Student: What are the two proteins, and how does the starting design sit?

Tutor: The target is an excisionase family DNA binding protein from Bacillaceae, possibly just one domain of it: MREQIVRRVIYHEEVLRKAIKNQDFKTAYESQLLIQELQTILNQYKEEINLKEIVNEYYYSTKQVAKKLNKSHATIVRSVQNGKLKGVRVGRDYFFLKKYIDEMASKK

The binder is a nanobody, numbered sequentially along its chain: EVQLVESGGGLVQAGGSLRLSCAASGSISNFNAMGWYRQAPGKQRVVVASIFSDGGTAYSNSVKGRFTISRDNAKNTVYLQMNSLKPEDTAVYYCWLYQNIFNNYWGQGTQVTVSS

Structure prediction before any mutation:
Amino acid sequence: MREQIVRRVIYHEEVLRKAIKNQDFKTAYESQLLIQELQTILNQYKEEINLKEIVNEYYYSTKQVAKKLNKSHATIVRSVQNGKLKGVRVGRDYFFLKKYIDEMASKK
Amino acid sequence: EVQLVESGGGLVQAGGSLRLSCAASGSISNFNAMGWYRQAPGKQRVVVASIFSDGGTAYSNSVKGRFTISRDNAKNTVYLQMNSLKPEDTAVYYCWLYQNIFNNYWGQGTQVTVSS
């Protein structure tokens, strides 16, 4: 439940960013509304520290993925840009679902 | 950190006009959207109008054709021109600035009251 809401917030952050870049303001507006509604639901749990701490429960940052996969930071960024690794840009960093990365790391 | 200061609210008769202003200060580079929300007594806060970083705009259906959002880049100020005001427009109006899901900000609000 909580994880699913967080994943949808991250999804719509990506949609919003891409919609603005593509001048698709209807999609940008709709994603903006959904982000606000989902954040309101998260805040109603009353255990809230802040959204970034909640996201860090389910997502690794680029630095954490680099350490976990024993790769350079630049290699991780390049892998996201080439589509080899699924990550979502939020601000100046990328965020990666922990379940996805942990499954990848165990596949040796 | 971003600070938002609203102004321009007040009491106006139905059919009248008001112009709200929102001055933004602080680290406002890389924002994706600014806009206005409103909250009527006993209701949840809802979006009224948005202006996106590249200048695109969007409006709720209830205000299309009556309200216009605009931005003065030189002053880092967003305006909401409200024309043909109706009693149902009565609410506290909040300025909002969105950089990303971790960094979004609200003003303290300005009261708009439309009398019949």

Every structure here is computed, and each change in binding reflects a model's assessment of the interface, not a measurement.

The binder's CDR2 loop lays Phe52 against target Ile20, Phe25, Ala28 and Tyr29, while binder Tyr37 and Ser50 hydrogen-bond to target Gln32. In CDR3, Tyr98 hydrogen-bonds to target Glu13, and Ile101 and Phe102 reach nonpolar target residues including Val9, Leu51 and Val90. Each step modifies the template, meaning the best design so far.

Student: Might the Phe52Ser variant be expected to bind the target more poorly?

Tutor: Yes, far poorer binding is expected. The ring covered a largely hydrophobic patch, and with serine the model finds no convincing placement for the binder. Such a small polar side chain probably leaves that patch bare.

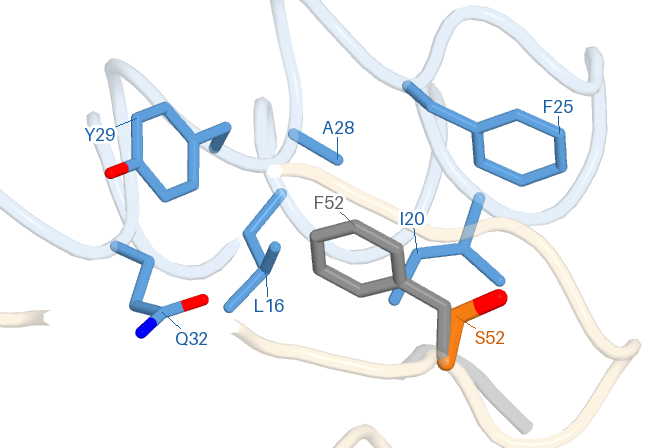
Phe52Ser laid onto the earlier pose near target Ile20, Phe25 and Tyr29, with the old side chain gray, the new one orange and target residues blue. The close-ups each come from a single predicted structure, whose polar contacts are dashed; the description keeps to bonds found in a majority of the models.

Student: Sort Gly56Ile with Ala58Gly and Asn103Gln into one of three predicted bins: stronger binder, weaker binder, or no change.

Tutor: Weaker binder, by a wide predicted margin. Gly56 grazed target Phe25, Ala58 rested on target Tyr29, and Asn103 had no consistent partner. Losing alanine's methyl or glycine's flexibility could matter, but the variant has no reliable pose to inspect.

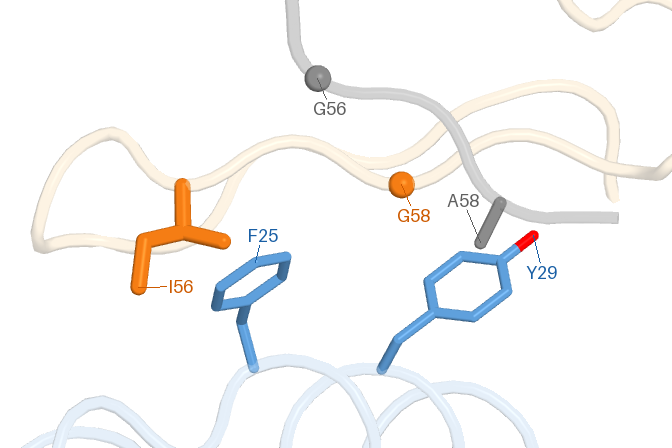
Ala58Gly and Gly56Ile beside target Phe25 and Tyr29.

Student: Can you tell me how binding shifts, if at all, with Gly56Tyr, Asn100Leu and Phe102Trp?

Tutor: The prediction shifts sharply downward. Gly56 lay at the edge of target Phe25, Asn100 touched target Val90, and Phe102 nestled among target Leu51, Val55, Val90 and Phe95. All three grow, so crowding is plausible, though the placement becomes too uncertain to tell.

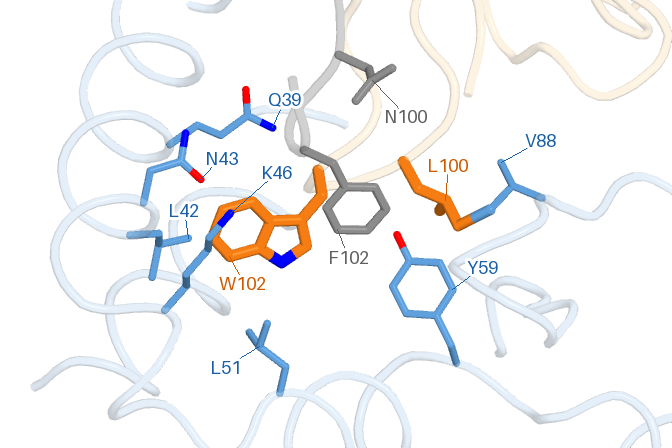
Phe102Trp and Asn100Leu with target Leu42, Leu51, Tyr59 and Val88.

Student: Should we expect poorer binding from Phe52Ser, Ile101Tyr and Asn104Val together?

Tutor: Yes, much poorer binding is expected, again without a dependable pose. Ile101 fitted against target Val9, Ile35 and Leu51, among others, while Asn104 only brushed target Gln39. Phe52Ser caused such a drop alone, so we learn little about the other swaps.

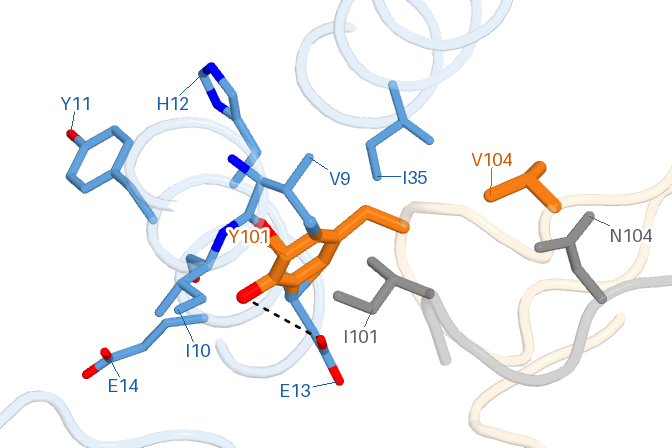
Ile101Tyr and Asn104Val with target Val9, Ile10, Glu13 and Ile35.

Student: Which bin does Asn32Leu go in: stronger, weaker, or no change?

Tutor: Stronger binder, the model predicts. This CDR1 asparagine touched only target Ile20, whereas leucine also reaches target Leu16 and Arg17. A nonpolar side chain likely suits that greasy helix face better. Binder Phe52 picks up target Leu16 too, although some CDR3 contacts are lost. This becomes the template.

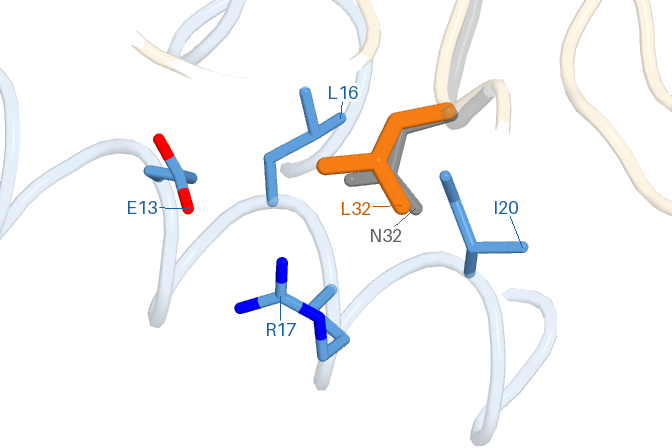
Asn32Leu, with the old binder laid onto the new pose, beside target Leu16, Arg17 and Ile20.

Student: How does binding shift, if at all, with Ile101Val?

Tutor: It isn't predicted to shift appreciably. In the current template, isoleucine meets target Val6 and Val9, and its backbone hydrogen-bonds to target Glu13. Valine keeps the Val9 and Glu13 contacts, trades Val6 for Ile10, and adds a backbone bond to target Gln39. Either branched side chain seems to fit, and the template stays.

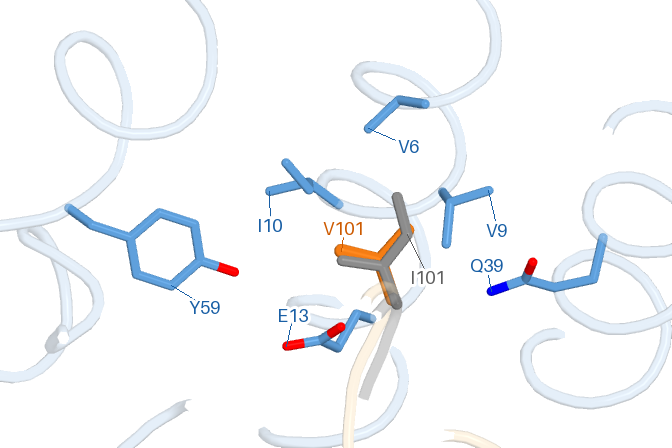
Ile101Val among target Val6, Val9, Ile10, Glu13 and Gln39.

Student: Might Asn103Gln be expected to bind more poorly?

Tutor: No; predicted binding is similar. Asparagine skims target Arg89, and the longer glutamine merely skims target Val88 as well. We keep the template. This also suggests that the swaps at 56 and 58 were behind the earlier drop involving Asn103Gln.

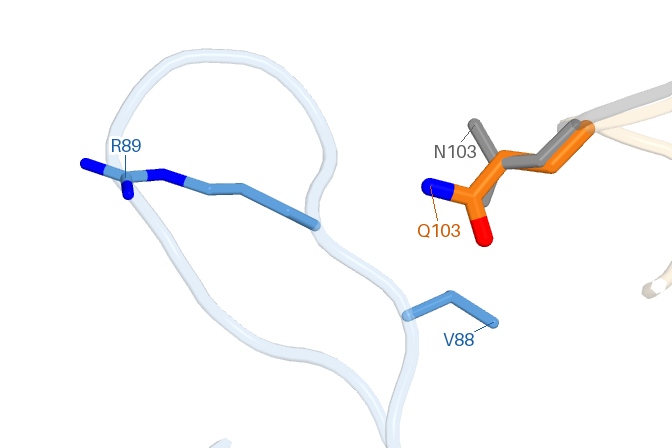
Asn103Gln next to target Val88 and Arg89.

Student: Sort Ser50Asp with Gly56Ile and Phe102Val: stronger, weaker, or unchanged?

Tutor: Far weaker in the prediction, with no trustworthy pose. Ser50 hydrogen-bonded to target Gln32, Gly56 bordered target Phe25, and Phe102 contacted target Leu51, Ile54, Tyr59, Val88 and Val90. Aspartate may bury a charge and valine may leave a gap, but neither effect is isolated.

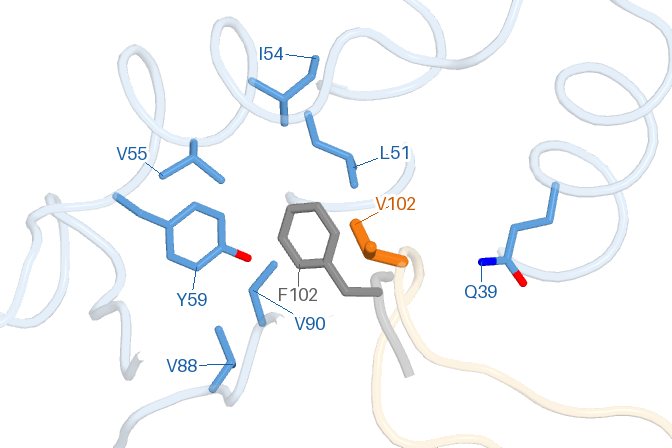
Phe102Val laid onto the earlier pose, with target Leu51, Ile54, Tyr59, Val88 and Val90.

Student: Which way, if any, does binding move with Ala33Phe, Asp54Asn and Ile101Val?

Tutor: It moves upward in the prediction. Ala33 hardly reached target Gln32, but phenylalanine presses against target Leu16, Gln32 and Ile35, apparently filling spare room. Asn54 keeps aspartate's contacts with target Ile20 and Phe25 and adds a hydrogen bond to the Ile20 backbone; its amide can donate one, unlike a carboxylate. Val101 again adds a backbone bond to target Gln39. Since that swap was neutral alone, the other two are likelier contributors. All three enter the template.

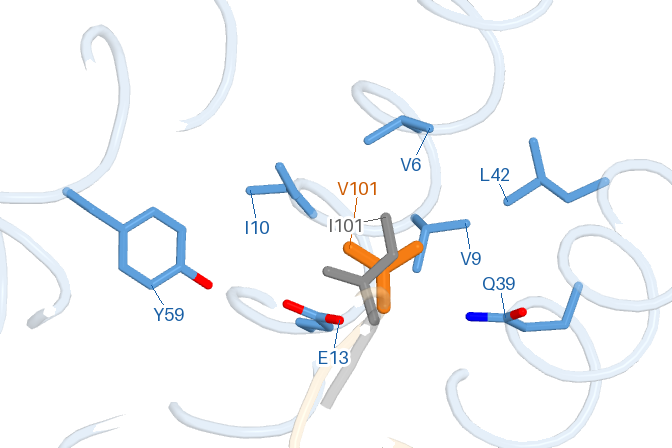
Ile101Val with target Val6, Val9, Glu13 and Gln39.

Student: Would you expect Phe52Tyr, Gln99Arg and Asn100Asp to weaken binding?

Tutor: No; the model says it should bind better. Tyr52 still covers target Leu16, Ile20, Phe25 and Ala28, and now hydrogen-bonds to target Gln32 and the Tyr29 backbone. Arg99 just brushes target Arg17, where glutamine had no steady partner, and Asp100 touches target Val88 as asparagine did. The added hydroxyl is an appealing explanation, but it isn't tested separately. The three swaps are carried forward together.

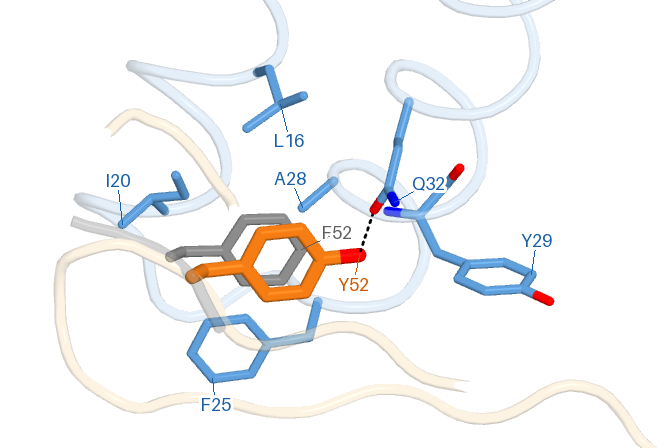
Phe52Tyr against target Leu16, Ile20, Phe25, Tyr29 and Gln32.

Student: Where does Phe31Ile belong: stronger, weaker, or no change?

Tutor: No real change is predicted. Neither side chain at this CDR1 position holds a lasting contact with the target, which probably explains the tolerance. Neighboring Leu32 loses touch with target Arg17, and the template keeps Phe31.

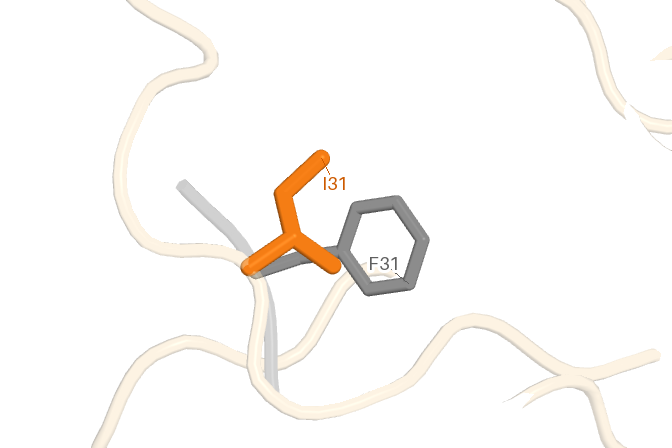
Phe31Ile, with no target residue close enough to be drawn.

Student: Could you tell me whether binding shifts with Asn30Trp?

Tutor: It shifts downward, according to the model. Asparagine scarcely met target Gly87, while tryptophan lies across target Lys86, Gly87 and Val88, and CDR3 gains contacts too. The contacts don't explain the decline, so touching more of the target is no guarantee. The swap is dropped.

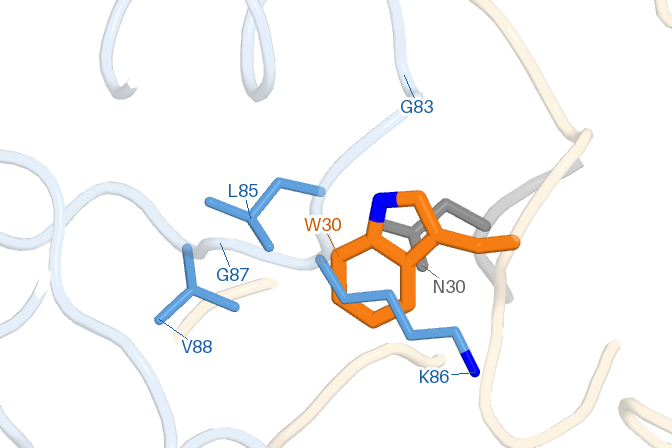
Asn30Trp beside target Lys86, Gly87 and Val88.

Student: Might Gly56Phe, Phe102Trp and Asn103Phe be expected to bind more poorly?

Tutor: Yes, poorer binding is expected. Phe56 leans on target Phe25, which glycine only grazed, but binder Tyr52, Asn54 and Ala58 each lose a contact. Trp102 keeps target Leu51 while exchanging Tyr59 and Val90 for Val6 and Ile49. Phe103 touches target Val88 but gives up asparagine's hydrogen bond to the target's Arg89 backbone. Together, the bulky rings may unsettle both loops, and none is kept.

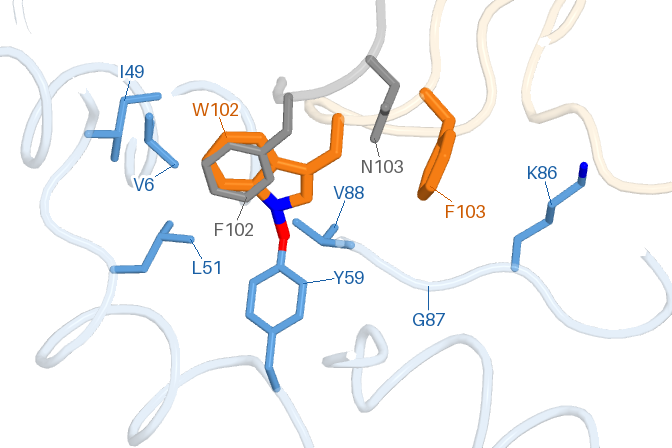
Phe102Trp and Asn103Phe with target Val6, Ile49, Leu51, Tyr59 and Val88.

Student: Pick a bin for Tyr52Ser with Ser53Asp and Thr57Val: stronger, weaker, or unchanged.

Tutor: A much weaker binder is predicted. Of tyrosine's partners, Ser52 retains only target Ile20, and the binder shifts position. Asp53 forms a salt bridge with target Arg17, where serine only brushed Ile20, and position 57 remains peripheral. The new charge pair seemingly cannot make up for the missing ring, which fits the earlier Phe52Ser result.

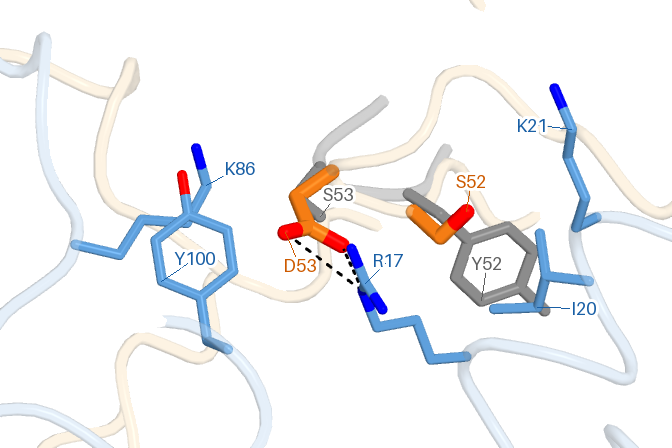
Tyr52Ser and Ser53Asp, with the old binder laid onto the new pose, near target Arg17, Ile20 and Lys86.

Student: How does binding respond to Tyr52Met, Asp100Leu and Asn104Leu?

Tutor: The prediction falls steeply. Met52 touches target Ile20, Ala28 and Tyr29, but loses Leu16, Phe25 and tyrosine's hydrogen bonds. Leu100 still meets target Val88, and Leu104 sits closer to target Gln39 than asparagine did. Hydrophobicity alone may be insufficient at 52, though the leucines could share the blame.

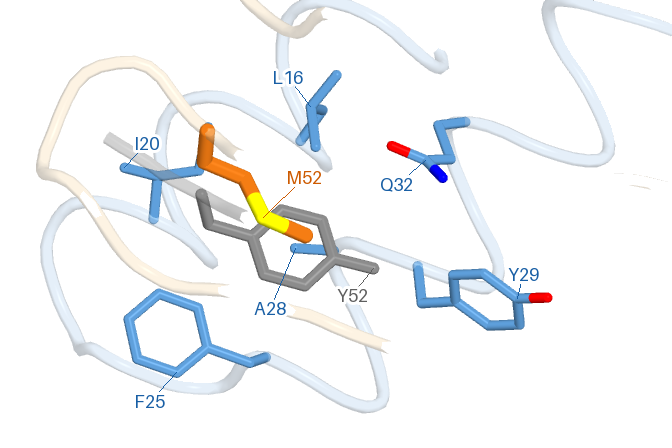
Tyr52Met with target Leu16, Ile20, Phe25, Ala28, Tyr29 and Gln32.

Student: Is poorer binding expected from Val101Met, Phe102Val and Asn104Ser?

Tutor: Yes, far poorer binding is predicted, and no pose is credible. Val101 sat against target Val6 and Val9, Phe102 against target Leu51, Tyr59 and Val90, and Asn104 at the fringe of target Gln39. Both variants containing Phe102Val fare badly, hinting that the ring matters, but each includes other swaps.

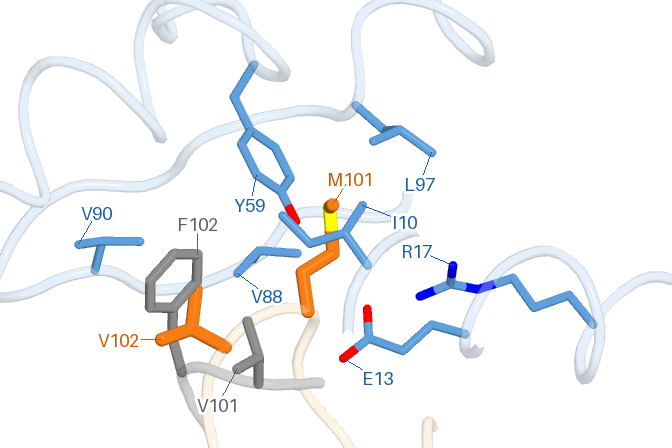
Val101Met and Phe102Val laid onto the earlier pose, with target Ile10, Glu13, Tyr59, Val88 and Val90.

Student: Which design comes out best overall?

Tutor: The one carrying Asn32Leu, Ala33Phe, Phe52Tyr, Asp54Asn, Gln99Arg, Asn100Asp and Ile101Val. It has a confidently modelled interface and is predicted to bind far better than the start: EVQLVESGGGLVQAGGSLRLSCAASGSISNFLFMGWYRQAPGKQRVVVASIYSNGGTAYSNSVKGRFTISRDNAKNTVYLQMNSLKPEDTAVYYCWLYRDVFNNYWGQGTQVTVSS

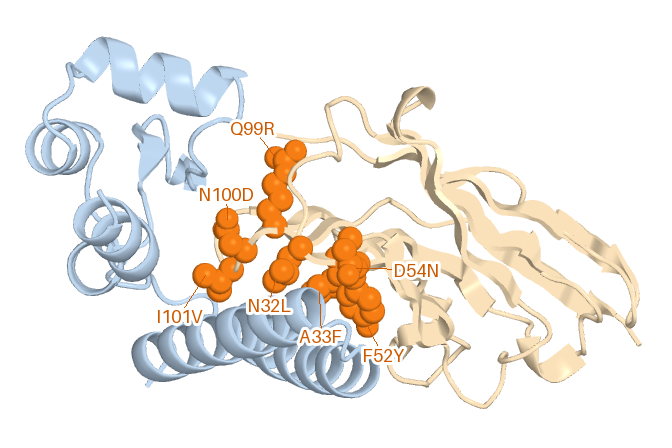
The whole final complex, with the target pale blue, the binder pale orange and side chains that differ from the start as orange spheres.

Student: So what does this target want from a binder?

Tutor: The predictions favor covering the hydrophobic surface around target Leu16, Ile20 and Phe25. Binder position 52 wants an aromatic ring, with tyrosine in the best design, and 32 prefers leucine to asparagine. Phe33 and Asn54 fit alongside, though their individual contributions are unresolved. Binder Tyr37, Ser50 and Tyr52 supply hydrogen bonds to target Gln32, and Tyr98 supplies one to target Glu13.

In CDR3, the predictions favor valine or isoleucine at 101, against target Val6 and Val9, and keeping phenylalanine at 102, against target Leu51, Tyr59 and Val90. Position 31 tolerates isoleucine, and 103 tolerates glutamine.

They argue against serine at 52 and tryptophan at 30. Methionine at 52, bulk at 56 and replacements for Phe102 also look risky, though that evidence comes only from combined swaps.